# Mutations in a minibinder against a lasso peptide biosynthesis B2 protein

The target is a lasso peptide biosynthesis B2 protein from Rhodobacterales.

Target sequence: MRALTLLKQPARRRRLVAEALRELLRAWWTVRFKPFRSYAGDLGHAHAGAHSTTDLHGDLELLRDVKWAIGAVNRTFFGRFTCLMQGMAGKAMLNRRGVENTLILGAKMNRAGEGSDAEGMAAHAWLNVGPVVLLGGEAMAGYVPVTSYHSARPVEV

Starting binder sequence: SEELKRKFKEYAEELEKVFKQGLKESNLSPEKKKELLKEAERELREAYEEYLDKQGPTEEAYEKFKKEALARIVRLMVKYLPDSDFFKRRFGN

The predicted pose of the binder on its target:
Amino acid sequence: MRALTLLKQPARRRRLVAEALRELLRAWWTVRFKPFRSYAGDLGHAHAGAHSTTDLHGDLELLRDVKWAIGAVNRTFFGRFTCLMQGMAGKAMLNRRGVENTLILGAKMNRAGEGSDAEGMAAHAWLNVGPVVLLGGEAMAGYVPVTSYHSARPVEV
Amino acid sequence: SEELKRKFKEYAEELEKVFKQGLKESNLSPEKKKELLKEAERELREAYEEYLDKQGPTEEAYEKFKKEALARIVRLMVKYLPDSDFFKRRFGN
């Protein structure tokens, strides 16, 4: 499926898959082997809570293809890439194209019915482009935004 | 109501427990751990004052308090405990 499906895709999608693979492997290596403090500054300008913009600047087809490419690679690797890794890869691809974006780290306290669960906190990451949740939206319900990392669009003048 | 006031306190205690676990799994000095615990307690107190004291013991205030208190505590963890095993298991998974 994967190889034959990829050959049937437009050239832009095939190039984006190759790029997504590189960025996911880089993110995987970074998260696996580097302390968060050493790479957090590369994620963008930090804000408390969810940093939001209302403007969507960019090619909607590009956004869709980036999301698709990251998803395709992650499925090929059996879901091995975490929400943070996928967000980091998406941010890198969008930054290369000057597309404003925000990576959001969120948390929630799980309501454990057992009371014996000493680790009742869960975490999630998602990536926004303006008002659109590009990556990680399917699992963000119930998470409180804690910190976000914003990459601004370069301003010309 | 007294039941809602108890819920505020219980939730704050649960968050403090989570923060203490993060400190336990860190490599910080005992002095730094004590300092950060005091800062976490201050953040929880400020959220408690903002919602319970100013808005009263309503279900709406309690729901807002839960979100704000959680955000404050986890933000401290992101800032000061990002390399602990506790943090990595939650955000690096």
């Amino acid at each position: 499926m994967r190889a034959l499906t990829l050959l049937k895709q437009p050239a832009r999608r095939r190039r984006l898959v190759a790029e997504a693979l590189r960025e996911l492997l880089r993110a995987w290596w970074t998260v696996r082997f580097k302390p968060f403090r050493s790479y957090a500054g590369d994620l963008g300008h930090a804000h408390a809570g969810a940093h939001s913009t209302t403007d969507l600047h960019g090619d909607l087809e590009l956004l869709r293809d980036v999301k698709w490419a990251i998803g395709a690679v992650n499925r090929t690797f059996f879901g091995r890439f975490t929400c943070l890794m996928q967000g980091m890869a998406g941010k890198a691809m969008l930054n290369r194209r000057g597309v404003e974006n925000t990576l959001i780290l969120g948390a929630k306290m799980n309501r454990a019915g057992e009371g014996s669960d000493a680790e009742g906190m869960a975490a999630h990451a998602w990536l926004n482009v303006g008002p659109v949740v590009l990556l990680g939206g399917e699992a963000m319900a119930g998470y409180v935004p804690v910190t976000s990392y914003h990459s601004a669009r370069p301003v010309e003048v | 109501s007294e039941e809602l006031k108890r819920k505020f306190k219980e939730y704050a205690e649960e968050l403090e427990k989570v923060f203490k676990q993060g400190l336990k799994e860190s490599n910080l000095s005992p002095e730094k751990k004590k300092e950060l615990l005091k800062e976490a307690e201050r953040e929880l107190r400020e959220a408690y004052e903002e919602y319970l004291d100013k808005q009263g013991p309503t279900e709406e205030a309690y729901e807002k308090f839960k979100k704000e208190a959680l955000a404050r505590i986890v933000r401290l963890m992101v800032k000061y405990l990002p390399d602990s095993d506790f943090f990595k298991r939650r955000f690096g998974n």

All structures and effects on binding are computed predictions, not measurements.

## Design 1: L44I

The binder mutation L44I leaves predicted binding essentially unchanged. Position 44 lies in helix 2, and neither leucine nor its isomer holds a contact with the target. The starting binder remains the parent sequence.

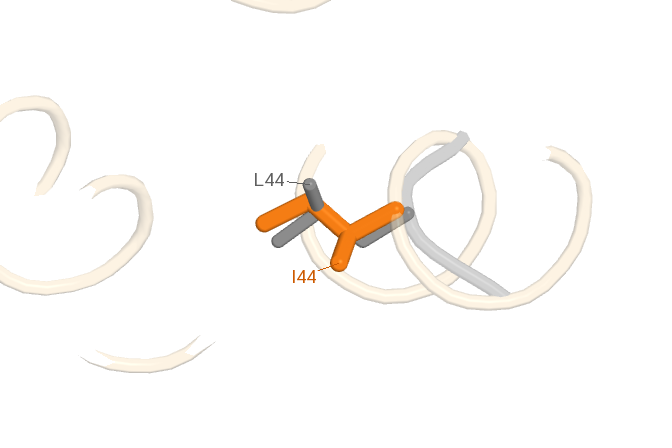
Close-up of L44I with the old side chain in gray and the new one in orange; target residues, blue in these views, are too distant to appear here. These views use one predicted model apiece and draw its polar contacts as dashes; the text counts only contacts that most of the models share.

## Design 2: L52A

L52A scores about level with the parent sequence and is not kept. This loop position has no lasting contact with the target before or after the mutation. Binder E25 no longer sits near the like-charged target E119, but this brings no evident benefit.

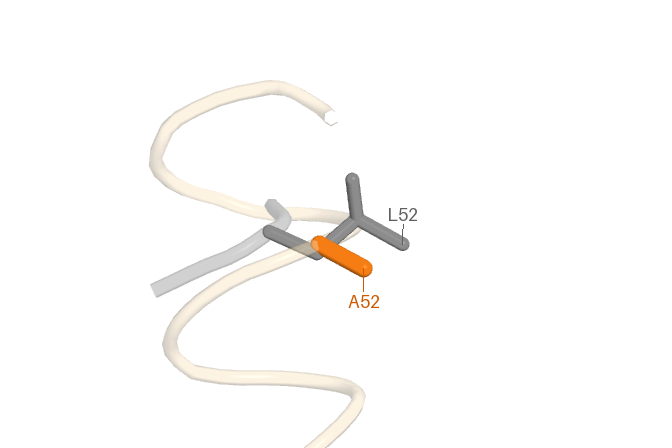
Close-up of L52A, with no target residue near enough to draw.

## Design 3: E13R + Y48W + L52A + G92L

E13R + Y48W + L52A + G92L is predicted to bind better and becomes the parent sequence. In helix 4, G92 only grazed target T82, whereas L92 lays a hydrophobic side chain against target F36. Neighboring binder F91 gains contact with target M121, and the binder's E25 again parts from the target's E119.

The other mutated positions, in helix 1, helix 2 and a loop, do not engage the target. Added nonpolar contact from helix 4 is a plausible explanation, although G92L is not tested alone.

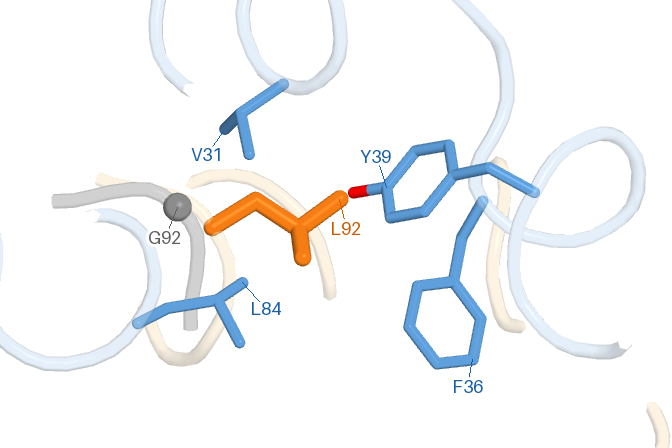
Close-up of G92L with target V31, F36, Y39 and L84.

## Design 4: G22A + L44I + Q55E

Predicted binding improves with G22A + L44I + Q55E, and all three mutations are carried forward. The contacts do not explain the gain: none of these residues engages the target, and binder V74 and F87 lose their contacts with target A107 and F36, respectively. Alanine favors helices more than glycine does, so G22A may steady helix 1, but its effect is not isolated.

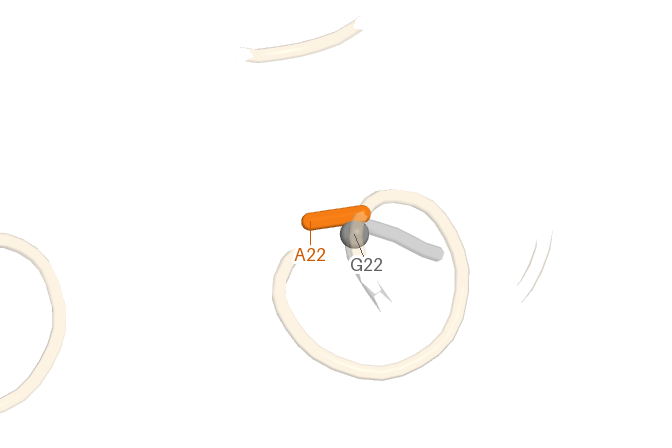
Close-up of G22A, with no target residue in range.

## Design 5: M77I

M77I is predicted to bind more tightly, giving a new parent sequence. M77 in helix 3 rested against target M121, while the shorter, branched isoleucine makes no persistent target contact. Around it, binder V18 gains target G120, V74 regains target A107, and F86 meets target M121. Binder D83 gives up its contacts with target P35 and F36, and F91 loses target A107.

The benefit therefore appears indirect, perhaps because isoleucine lets its neighbors settle more closely around target M121.

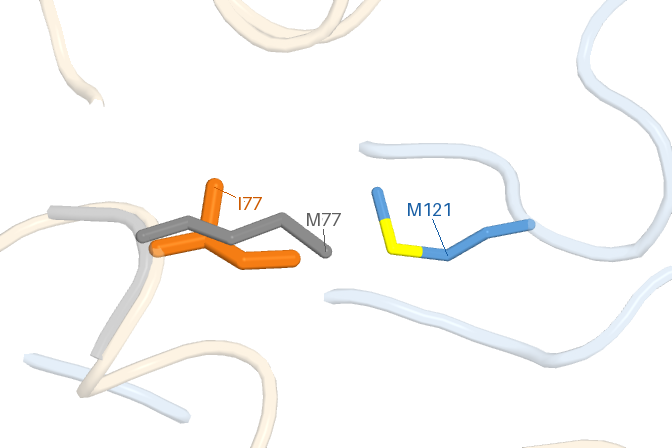
Close-up of M77I with target M121.

## Design 6: L92Q

L92Q scores below the parent sequence and is dropped. There, L92 lies against target V31. The polar glutamine loses this contact, forming a backbone-to-backbone hydrogen bond with target C83 instead as the binder shifts position.

Binder F87 gains target L105, M121 and A123, but the backbones of K79 and Y80 lose their hydrogen bonds to target R37, and P82 leaves target F36. A hydrophobic residue at 92 may help hold the binder in the orientation that supports these contacts.

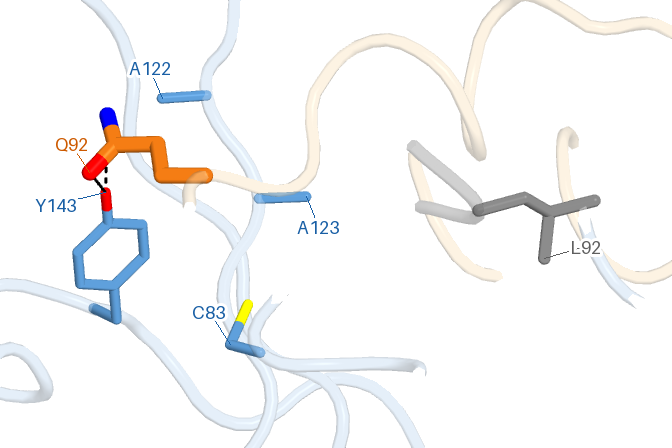
Close-up of L92Q, with the old binder overlaid on the new pose, showing target C83, A122, A123 and Y143.

## Design 7: L15M + R75D + D83Y

L15M + R75D + D83Y is predicted to bind far worse and is discarded. No reliable binding arrangement emerges, so only the original contacts can be described. L15 in helix 1 touches target M109. R75 in helix 3 lies along target A48 and V146 and hydrogen-bonds to the V146 backbone, while loop residue D83 forms a salt bridge with target R37.

The design reverses one charge and removes another at these sites, but the loss cannot be assigned to any one mutation.

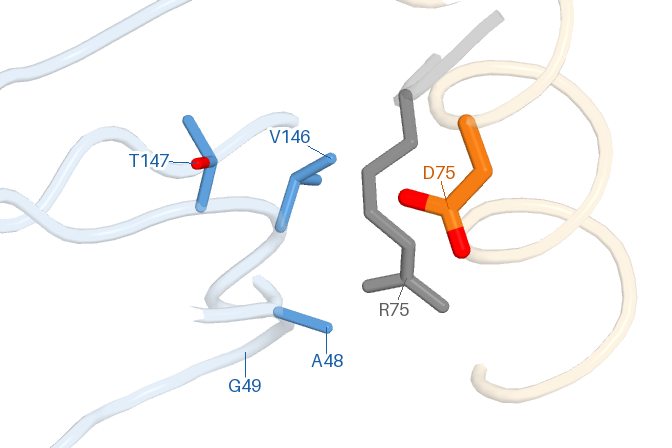
Close-up of R75D with target A48, G49, V146 and T147.

## Design 8: V74I + R75L + Y80Q

V74I + R75L + Y80Q, all in helix 3, reduces predicted binding, so the parent sequence stays. I74 keeps valine's contacts with target A107, M121 and V146, and Q80 keeps the backbone hydrogen bond to target R37. L75 still touches target V146 but loses A48, and its side chain cannot donate a hydrogen bond.

That missing bond to the V146 backbone is a likely contributor, though binder L92 also moves from target V31 to F36.

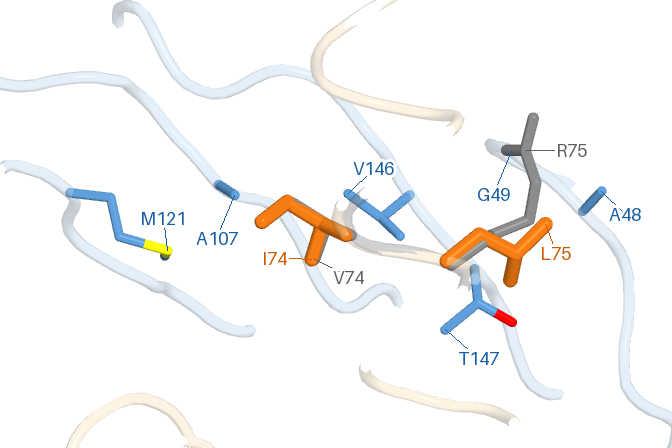
Close-up of V74I + R75L with target A48, G49, A107, M121, V146 and T147.

## Design 9: D83G

D83G alone scores far below the parent sequence and is not retained. Glycine removes the salt bridge with target R37 and offers no contact in its place. Binder Y80 also loses its hydrogen bond to that arginine, while V74 and F91 leave target M121. New contacts from binder V78, K88 and R90 do not compensate.

The charge pair probably anchors this loop, and glycine's flexibility may add to the cost.

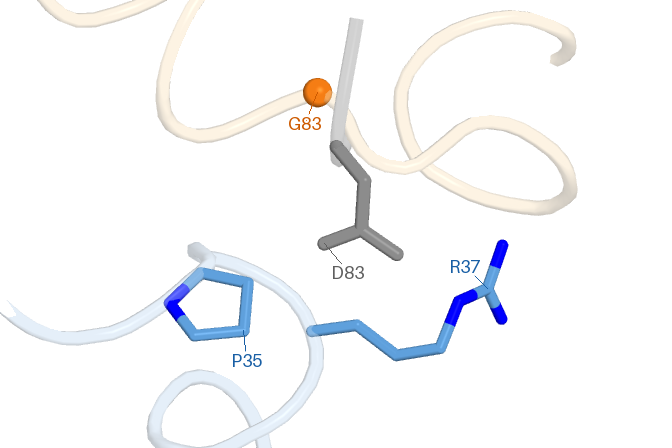
Close-up of D83G with target P35 and R37.

## Design 10: E14Q

With E14Q, predicted binding is about the same, and the parent sequence stands. Both glutamate and glutamine at this helix 1 position only brush target M109, suggesting that the negative charge matters little.

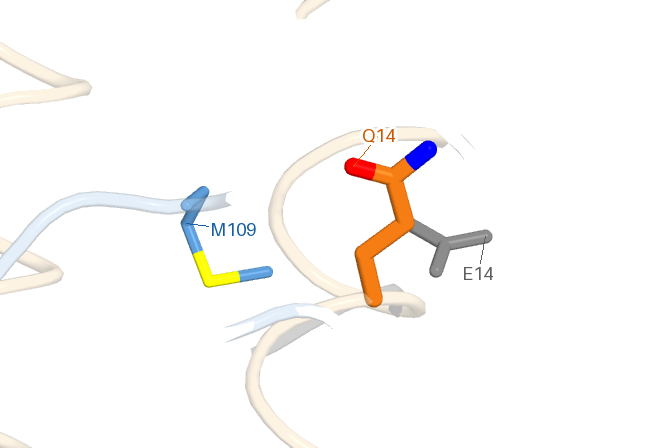
Close-up of E14Q with target M109.

## Design 11: R75D

R75D by itself is predicted to bind far more weakly and is set aside. Arginine's long side chain covered target A48 and V146 and hydrogen-bonded to the V146 backbone. The short aspartate makes only glancing contact with target V146 and T147, and binder F91 loses target L105.

Reach and hydrogen-bond donation both seem important here. This mutation could account for much of the loss in design 7, although the other mutations there may also contribute.

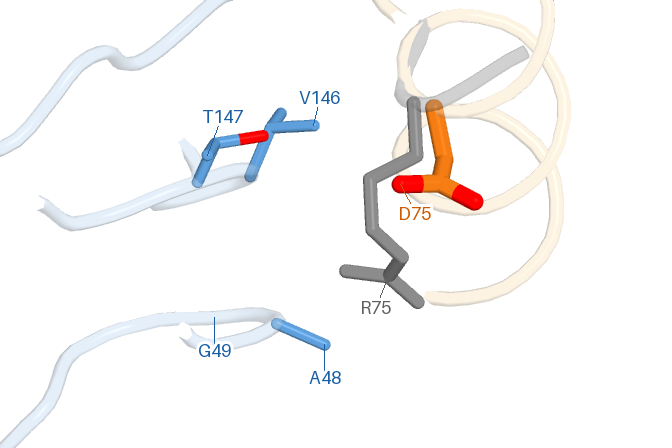
Close-up of R75D with target A48, G49, V146 and T147.

## Design 12: L70F + L81V + F87M

Predicted binding falls sharply with L70F + L81V + F87M, which is not kept. L70 in helix 3 sits against the target's strand residues K108, M109 and V144. The bulkier phenylalanine keeps the first two and adds A107 and M121, but loses V144. In helix 4, M87 lacks phenylalanine's contact with target F36, while loop position 81 stays marginal to target R37.

Binder K79 also loses its hydrogen bond to target R37, and F91 leaves target M121. Crowding at 70 and loss of the ring at 87 are both possible causes.

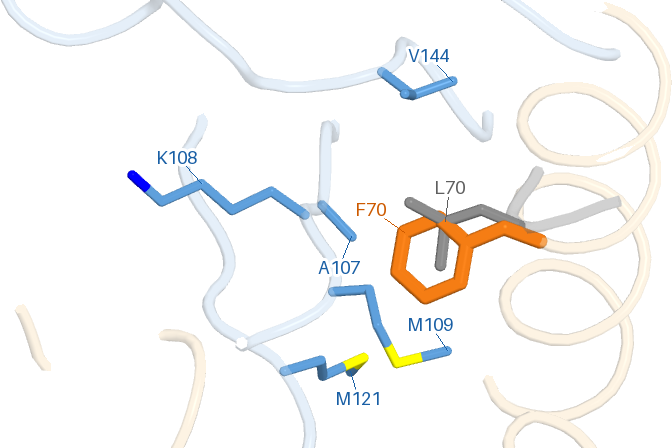
Close-up of L70F with target A107, K108, M109, M121 and V144.

## Design 13: R75P + V78L + F91Y

R75P + V78L + F91Y scores well below the parent sequence, a large loss, and is discarded. P75 loses the hydrogen bond and close contacts of arginine, only skimming target V146 and T147, and proline may distort helix 3. L78 reaches target F36 more fully than valine did. Y91 keeps target L105 and A123, trades M121 for L84 and H124, and gains a backbone hydrogen bond to target T82.

Despite these additions, the result matches the other replacements of R75, without isolating that position as the cause.

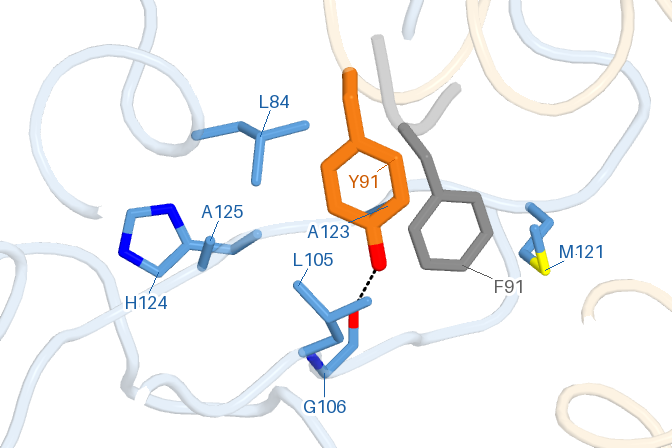
Close-up of F91Y with target L84, L105, G106, M121, A123, H124 and A125.

## Design 14: Y11H + E14R + F87W

Y11H + E14R + F87W is predicted to bind worse and is not adopted. In helix 1, H11 retains little of tyrosine's contact with target M109, while R14 lies against M109 and hydrogen-bonds to the backbone of target N110. W87 keeps target F36 and extends to L105, M121 and A123.

The binder shifts, separating L70 from target V144, V74 from target A107, and K79 from target R37. The larger side chains may win local contacts at the expense of helix 3's fit.

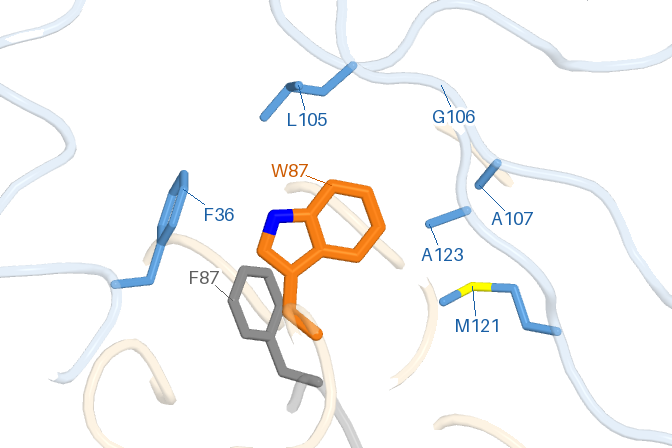
Close-up of F87W with target F36, L105, G106, A107, M121 and A123.

## Design 15: K67V + K79W + Y80H + F87I

K67V + K79W + Y80H + F87I lowers predicted binding, leaving the parent sequence in place. In helix 3, V67 preserves contact with target V144. W79 reaches target H47, A48 and T147, hydrogen-bonding to the last, but both it and H80 lose the backbone hydrogen bonds to target R37. I87 no longer meets target F36.

Binder D83 gains hydrogen bonds to the backbone of target F36 and R37. These apparently do not offset the losses, whose separate costs remain unresolved.

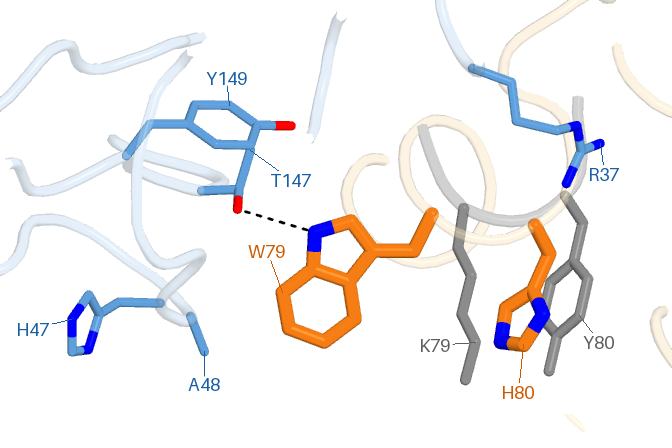
Close-up of K79W + Y80H with target R37, H47, A48, T147 and Y149.

## Design 16: E14A

E14A has no appreciable effect on predicted binding and is not carried forward. Alanine, like glutamate, has only slight contact with target M109. Together with E14Q, this suggests that position 14 needs neither charge nor a long side chain.

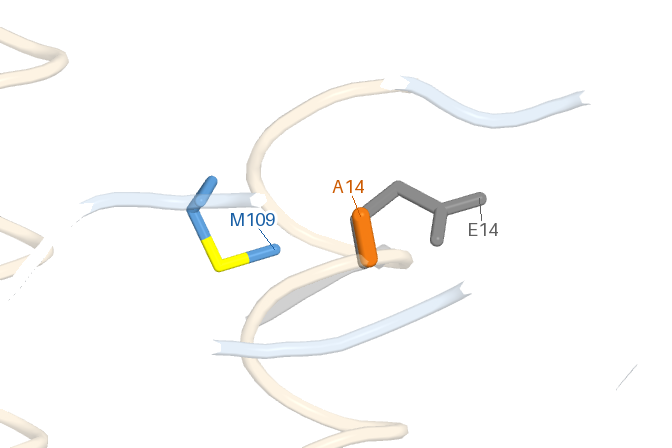
Close-up of E14A with target M109.

## Design 17: Y11M + K67P + V78P

Y11M + K67P + V78P is predicted to bind more weakly and is dropped. M11 loses tyrosine's contact with target M109. P67 still meets target V144, while P78 keeps only a faint contact with target T147, where valine also grazed F36 and Y149.

Binder L15, V18 and K79 lose contacts with target M109, G120 and R37, respectively. Prolines in helix 3 and a missing ring in helix 1 could each loosen the fit.

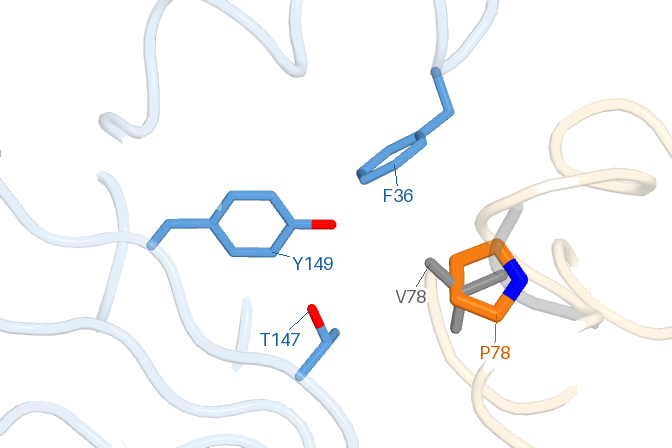
Close-up of V78P with target F36, T147 and Y149.

## Final design

The best sequence overall is design 5, which carries E13R + G22A + L44I + Y48W + L52A + Q55E + M77I + G92L. It is predicted to bind far better than the starting binder, and its interface is modelled with confidence.

Final binder sequence: SEELKRKFKEYARELEKVFKQALKESNLSPEKKKELLKEAEREIREAWEEYADKEGPTEEAYEKFKKEALARIVRLIVKYLPDSDFFKRRFLN

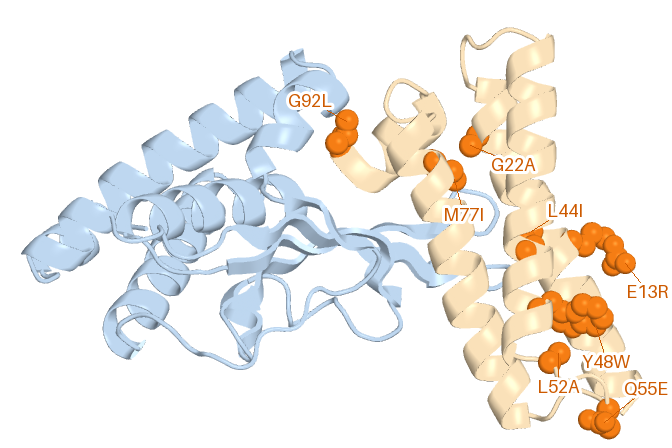
The final complex, with the target in pale blue, the binder in pale orange and side chains that differ from the start as orange spheres.

## What the predictions favor

The predictions favor a largely hydrophobic binding face held by polar anchors. Single mutations most clearly support a long hydrogen-bond donor at binder position 75, where arginine reaches the target V146 backbone, and an acidic residue at 83 to pair with target R37. The backbones of binder K79 and Y80 also engage that arginine.

Among nonpolar positions, leucine is preferred to glutamine at binder 92, beside target V31, and isoleucine to methionine at 77, apparently for indirect reasons. Binder Y11, L15 and V18 cover target M109, while K67, L70 and V74 lie across the target strands bearing A107, V144 and V146. Binder F86, R90 and F91 gather around target M121, and P82 and F87 meet target F36. Aromatic residues at 11, 87 and 91 and medium-sized aliphatic ones at 70 and 74 suit this face, although they are varied only in combination.

Binder positions 14, 44 and 52 tolerate the single mutations tested. The predictions argue against replacing R75 or D83 and against making position 92 polar. Less directly, they disfavor prolines in helix 3 and bulky substitutions that add contacts while displacing existing ones.